# Designing a minibinder against Veg

An arginine extends its long, positively charged side chain from a β-strand of Veg, a protein from Bacillota and the target here. Around it lie lysines, small hydrophobic residues and a loop bearing a tyrosine and a proline.

Target sequence: MQTNMNQLDQIKLNLDACVGKKIKLKANKGRKKIVEAEGILENTYPNIFVIKLDKSSAIKRLSYTYADILTETVELTIDNNRIGTVGL

The binder is a helical miniprotein of 92 residues, with this starting sequence: SEYEDAGALVHALRALQVSAEDLLKEGDPGARDVARTLLPIIEAGGSVAAMKRAVRRLVRKHPRSMRRAKRRARELFELSPRAIEFADELVQ

Folding the sequences together gives this model.
């Protein structure tokens, strides 16, 4: 738990620096369904971050926790770099 | 854990807040106050208990707008099971 909290804090700090940037996301929806989308990192909040989608007919925004990055439930790429605990 | 619960709760509140902004465009009479009140709760990052208390006050003030926002949020967002539980707990 303590180690995971440090990693989550680091992920948030890395994302804070990227607010406003274009991003690519890949999210695992289960049943081998992968959703890929592009958008803007609109905001970071203490508990979640928000992506505004470029081209959505219905869903305009997605929200995730920082743990979703840590567990790779969602993969976020900014400037060809995967956002995570390592490599940012 | 408190971290996971806070994340799921804030996820539900953000979905409600976005949905309230849509309802405002459609003329819902309580939607402006709902959207305005939810945003600082989301931004504060408070405890689960504190966030629930603030949201319960908002539900008492605008019960119909909050129910409509919950329905819209279920249509517009893919909510986690835990976020759905929070939304159902707070909004009847």
């Amino acid at each position: 738990m303590q180690t995971n909290m440090n990693q989550l804090d680091q992920i948030k700090l890395n994302l804070d620096a990227c607010v406003g940037k274009k991003i690519k996301l890949k999210a695992n929806k289960g049943r081998k369904k992968i959703v890929e989308a592009e958008g803007i990192l609109e905001n970071t909040y203490p508990n979640i971050f928000v992506i505004k989608l470029d081209k959505s007919s219905a869903i305009k925004r997605l929200s995730y926790t920082y743990a979703d990055i840590l567990t790779e439930t969602v993969e976020l790429t900014i400037d060809n770099n995967r956002i995570g605990t390592v490599g940012l | 854990s408190e971290y996971e619960d806070a994340g799921a709760l804030v996820h539900a509140l953000r979905a409600l807040q976005v949905s309230a902004e849509d309802l405002l465009k459609e003329g819902d009479p309580g939607a402006r106050d709902v959207a305005r009140t939810l945003l600082p709760i989301i931004e504060a990052g408070g405890s689960v208990a504190a966030m629930k208390r603030a949201v319960r006050r908002l539900v008492r003030k605008h019960p119909r707008s909050m129910r409509r926002a919950k329905r819209r949020a279920r249509e517009l967002f893919e909510l986690s099971p835990r976020a759905i539980e929070f939304a159902d707990e707070l909004v009847q």

Nothing here is measured in an experiment, since all structures and effects on binding are computed.

In the starting design, the binder's first helix rests Y3 on target M5 and L8, V10 on target N47 and I48, and H11 on target S63. Binder R14 lies across target I48 and V50 and forms a salt bridge with target E42, but it also sits near the like charge of that strand arginine, R61. From the second helix, binder I42 and E43 touch target Y45, while binder E78, in a loop, pairs with target K29.

Each variant makes a change to the best binder so far, called the current lead, and is compared with it.

## G7M

Problem: Binder G7, in the first helix, has no side chain. What happens when it becomes methionine?

Solution: G7M is predicted to bind far more tightly and becomes the current lead. Glycine only grazes target N47, I48 and T65, whereas methionine packs against T65. The pose shifts too: binder H11 gains contact with target I48 and Y64 and a hydrogen bond to S63. Binder Y3 leaves target L8, and binder R14 parts from both target E42 and the repelling R61. The benefit probably reflects this reseating as well as the filled space.

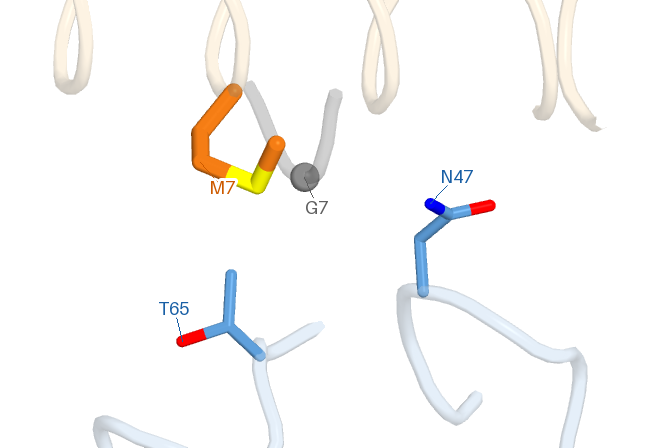
G7M beside target N47 and T65, with the old side chain in gray, the new one in orange and target residues in blue. Here and below, any dashes link polar atoms that lie close in one sampled model; some don't hold up in repeat predictions, and the text doesn't count them.

## L76P

Problem: Can proline stand in for binder L76, in the fourth helix?

Solution: L76P comes out far behind in the prediction. The leucine's backbone forms a hydrogen bond with the backbone of target R61, but the proline variant has no reliable binding pose. Proline lacks an amide hydrogen and restricts the chain's shape, either of which could spoil that pairing.

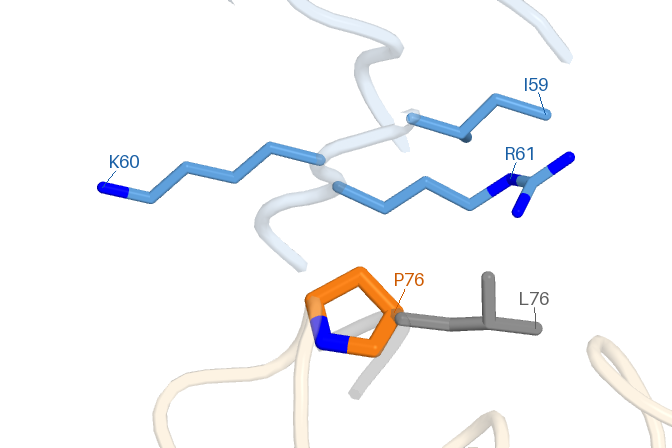
L76P with target I59, K60 and R61.

## E43Y

Problem: Binder E43 faces a target loop from the second helix. How does tyrosine fare there?

Solution: E43Y is computed to be strongly unfavorable. In the current lead, the glutamate rests against target P46. Aromatic rings often stack well on proline, yet this variant cannot be placed on the target with confidence. The old contact alone does not explain so large an effect.

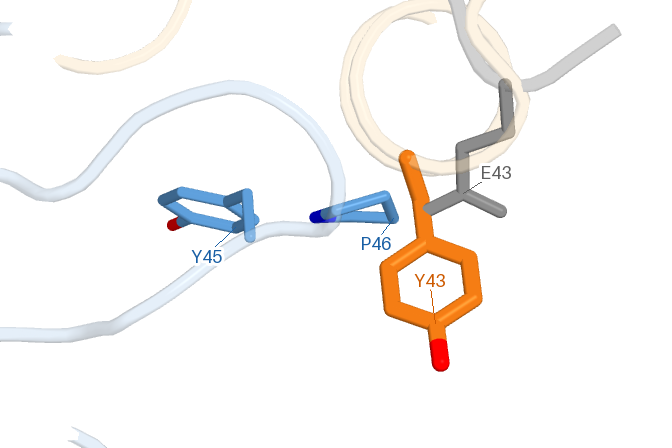
E43Y near target Y45 and P46.

## F77V

Problem: What follows when binder F77, a loop residue, shrinks to valine?

Solution: F77V is predicted to bind much more weakly. The phenyl ring lies against target V50 and R61, and with valine no dependable complex emerges. Valine is also hydrophobic, but it probably lacks the reach and flat face needed to cover both residues.

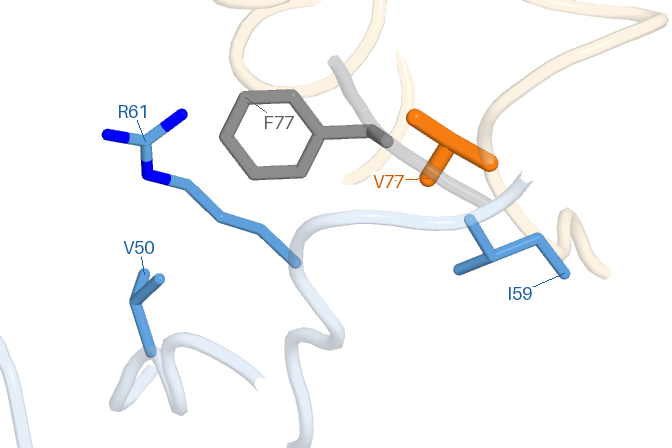
F77V alongside target V50, I59 and R61.

## E78G

Problem: What does replacing binder E78 with flexible glycine do?

Solution: E78G is predicted to impair binding severely. The glutamate makes a salt bridge with target K29, touches target I59 and L62, and shares a backbone hydrogen bond with target R61. With glycine, the binder's placement is uncertain. The change removes the charge and the packing surface, and it may also loosen the loop.

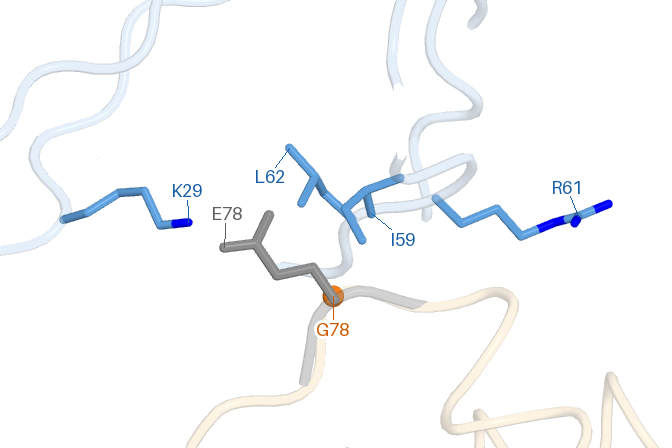
E78G, laid onto the earlier design's pose, with target K29, I59, R61 and L62.

## E43V

Problem: Does a compact, nonpolar valine suit binder position 43?

Solution: The prediction puts E43V far behind the current lead. Glutamate's contact with target P46 gives way to a complex too uncertain to interpret. Valine's low preference for helices might contribute, but it would not account for the tyrosine result. Losing glutamate is what the two variants share.

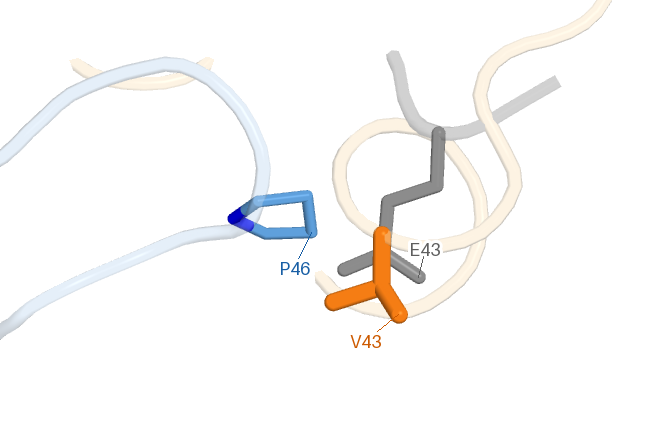
E43V next to target P46.

## E78R

Problem: Arginine keeps a long side chain at binder position 78 but reverses its charge. What is the effect?

Solution: E78R is computed to be highly unfavorable. No trustworthy pose remains to show the former contacts with target K29, I59, R61 and L62. Arginine would presumably repel K29, where glutamate attracts it. Together with the glycine result, this suggests that the negative charge matters.

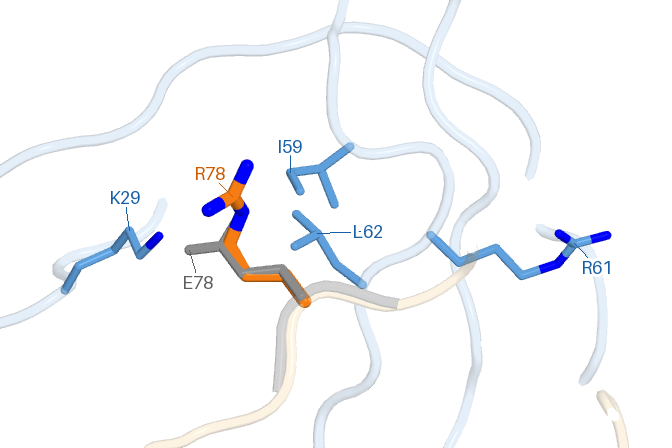
E78R, superimposed on the earlier design's pose, with target K29, I59, R61 and L62.

## M7Y

Problem: How does an aromatic tyrosine compare with methionine at binder position 7?

Solution: With M7Y, the binder is predicted to bind far more weakly. Methionine sits against target T65, while the tyrosine variant finds no convincing placement. A flexible, unbranched chain may fit a space that glycine leaves empty and a rigid ring overfills.

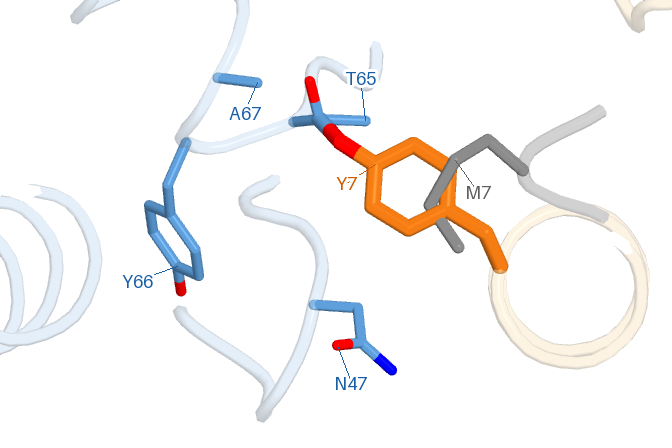
M7Y with target N47, T65, Y66 and A67.

## E43R

Problem: What if binder E43 becomes arginine, still long and polar but positively charged?

Solution: E43R is predicted to impair binding greatly. Where glutamate touches target P46, arginine leaves the binding geometry unresolved. Aromatic, small and basic replacements all fare poorly, so glutamate seems to supply something that its contact does not reveal.

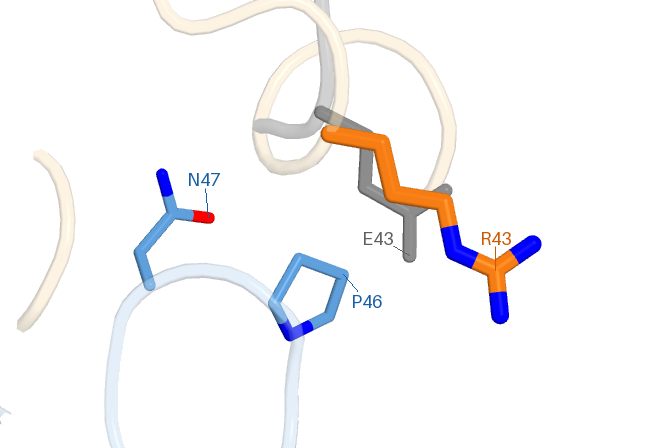
E43R, laid onto the earlier design's pose, near target P46 and N47.

## L76D

Problem: What comes of exchanging the binder's hydrophobic L76 for a short, acidic aspartate?

Solution: L76D comes out ahead in the prediction and joins G7M in the current lead. Aspartate keeps the backbone hydrogen bond to target R61 and adds a salt bridge to its side chain. It also packs against target K60 and bonds to that residue's backbone. Elsewhere, binder D22 gains a salt bridge with target R61. An acid plausibly complements this basic stretch while preserving the backbone pairing that proline may disturb.

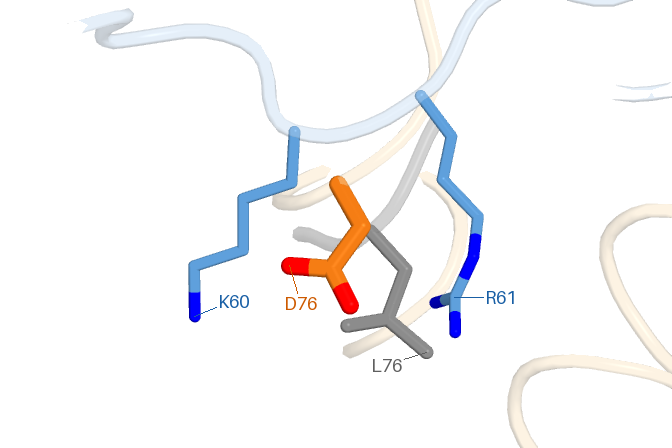
L76D beside target K60 and R61.

## F77Q

Problem: Glutamine is longer than valine and can form hydrogen bonds. Can it replace binder F77?

Solution: F77Q is computed to be very unfavorable. The ring's packing on target V50 and R61 is removed, and no reliable pose takes its place. Since neither a small hydrophobe nor a longer polar group substitutes, the broad aromatic surface is probably what counts.

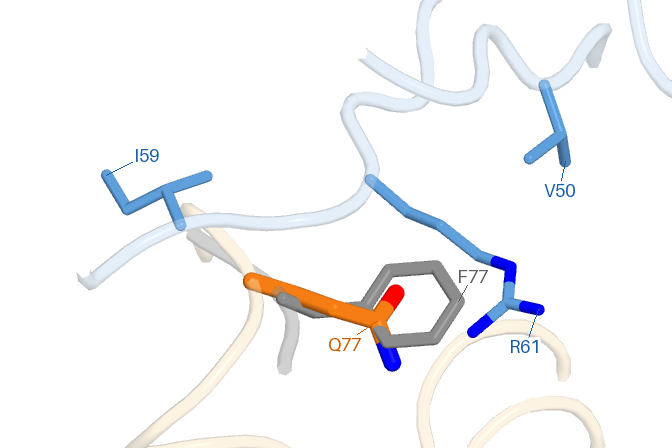
F77Q with target V50, I59 and R61.

## R14L

Problem: Binder R14 sits midway along the first helix. What does an uncharged leucine do there?

Solution: R14L leaves predicted binding about the same and is not carried forward. Leucine retains arginine's contacts with target Y45 and I48 and adds V50. Binder M7, V10 and L39 also gain contact with target N47, I48 and Y45, respectively. However, binder D76 loses its salt bridge to target R61, which may cancel the extra packing.

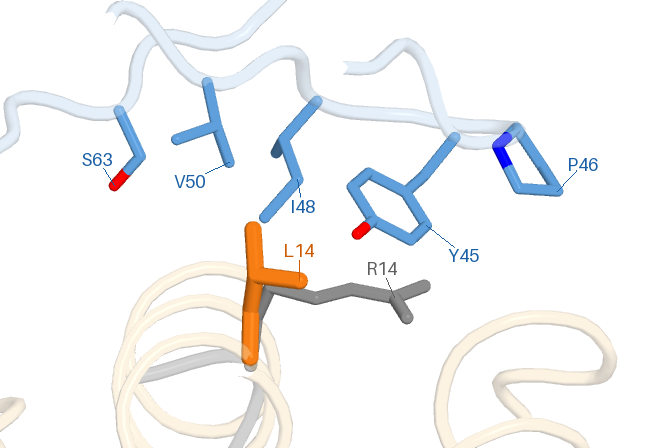
R14L among target Y45, P46, I48, V50 and S63.

## H11R

Problem: How does the design respond when binder H11, in the first helix, lengthens to arginine?

Solution: H11R falls far behind in the prediction. Histidine nestles against target I48, S63 and Y64, with a hydrogen bond to S63. Arginine gives up all of these for a salt bridge with target D68. The new charge pair apparently cannot repay the loss of a close fit against the strand.

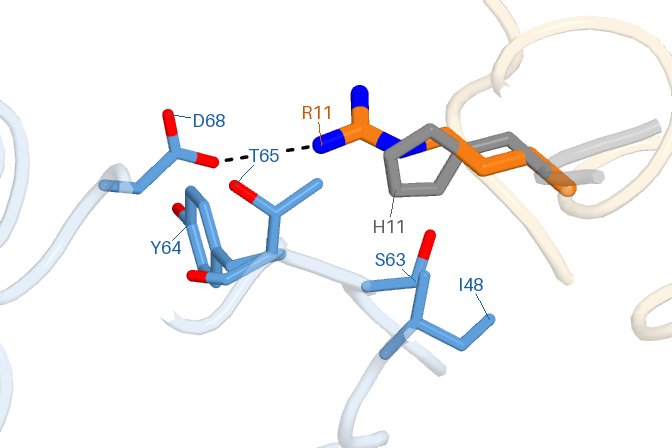
H11R with target I48, S63, Y64, T65 and D68.

## V18W

Problem: Tryptophan can stack against arginine. What happens when it replaces binder V18, on the first helix near target R61?

Solution: V18W is predicted to bind much more weakly. Valine already touches target R61, and the tryptophan variant cannot be positioned with any certainty. The large ring may crowd an arginine that binder D22, D76 and F77 also approach.

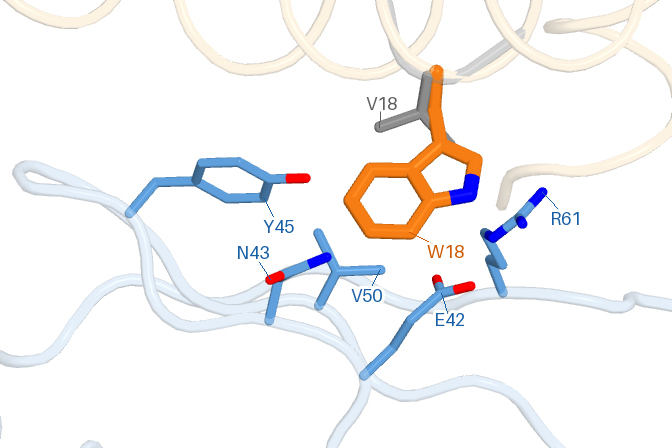
V18W, placed on the earlier design's pose, with target E42, N43, Y45, V50 and R61.

## D22Q

Problem: What is the effect of turning binder D22, late in the first helix, into neutral glutamine?

Solution: D22Q is predicted to impair binding. Aspartate forms a salt bridge with target R61, whereas glutamine only brushes it. The likely cost is the lost charge attraction, which a neutral amide cannot supply despite its longer reach.

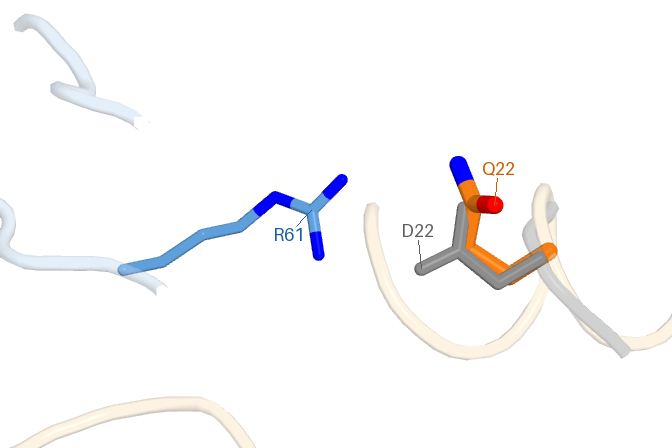
D22Q near target R61.

## V10L

Problem: Leucine is a little larger than valine and generally favors helices. How does it fare at binder position 10?

Solution: V10L is computed to be unfavorable by a wide margin. Valine lies against target N47 in the current lead, and the leucine variant has no well-defined bound arrangement. Space may be tight enough here that even a modest enlargement pushes the helix away.

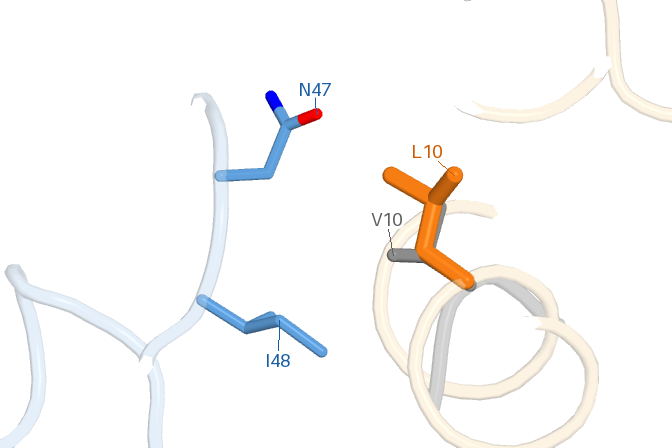
V10L beside target N47 and I48.

## R14V

Problem: What if binder R14 is cut back to a small, branched valine?

Solution: R14V is predicted to improve binding and enters the current lead alongside G7M and L76D. Valine keeps the contact with target Y45 but gives up target I48. As with leucine, binder M7 reaches target N47, binder V10 meets target I48, and binder L39 touches target Y45. This time, the salt bridge between binder D76 and target R61 survives. The smaller side chain may let its neighbors settle without disturbing that pair.

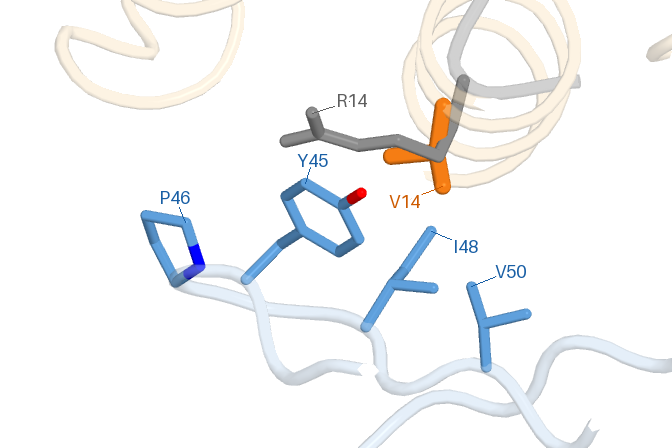
R14V with target Y45, P46, I48 and V50.

## K52A

Problem: Does trimming binder K52, in the third helix, to alanine make a difference?

Solution: K52A comes out roughly level in the prediction, so the current lead keeps lysine. Neither residue makes a lasting contact with the target, which probably explains why the charge and length matter so little.

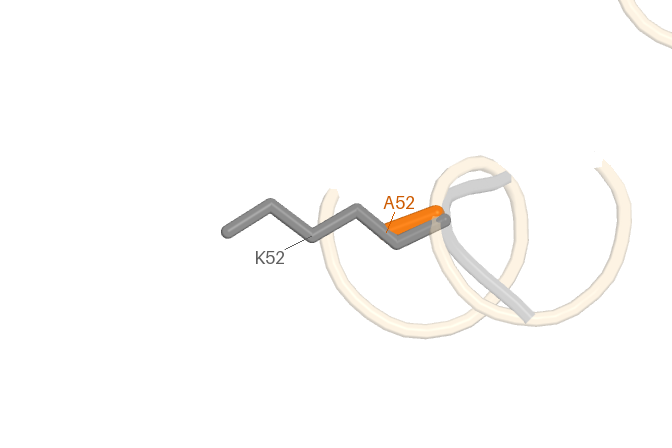
K52A, with no target residue close enough to be drawn.

## H11W

Problem: Like histidine, tryptophan has a ring that can donate a hydrogen bond. How does it do at binder position 11?

Solution: H11W is predicted to bind more weakly and is not kept. Tryptophan preserves the hydrogen bond to target S63 but loses histidine's packing on target I48, S63 and Y64. Binder Q17 gains a hydrogen bond to target Y45, while binder V10 and E78 lose contact with target I48 and L62, respectively. The hydrogen bond alone seems insufficient without the smaller ring's fit.

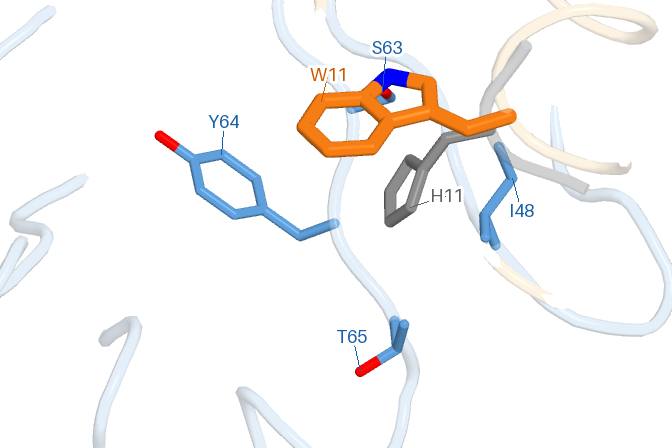
H11W alongside target I48, S63, Y64 and T65.

## The design with G7M, R14V and L76D

The best design of the series carries G7M, R14V and L76D. It comes out far ahead of the start in the prediction, and its interface is modelled with confidence.

Final sequence: SEYEDAMALVHALVALQVSAEDLLKEGDPGARDVARTLLPIIEAGGSVAAMKRAVRRLVRKHPRSMRRAKRRAREDFELSPRAIEFADELVQ

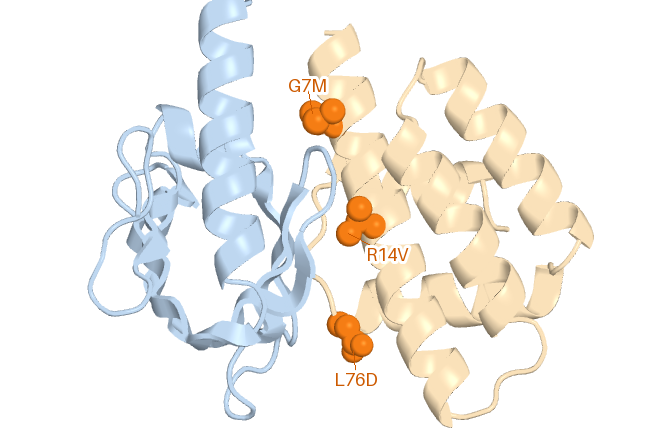
The whole final complex, with the target in pale blue, the binder in pale orange and the side chains that differ from the start as orange spheres.

## What Veg wants from a binder

The predictions favor surrounding target R61 with both acids and nonpolar surface. Binder D22 and D76 supply salt bridges, while compact V18 and aromatic F77 pack against it. Binder position 76 also pairs its backbone with target K60 and R61, and binder E78 offers a negative charge to target K29.

Along the binder's first helix, the predictions favor closely matched sizes. They prefer flexible M7 against target N47 and T65, small V10 against target I48, and H11 where it can both pack and bond to target S63. Small, nonpolar V14 joins binder L39 and I42 around target Y45. Binder E43, beside target P46, is preferred to every replacement tried, for reasons the contacts leave unclear.

The changes to avoid, by these predictions, are larger side chains at binder positions 10, 11 and 18, tyrosine at 7, proline at 76, loss of the ring at 77, and removal of the acids at 22, 43 and 78.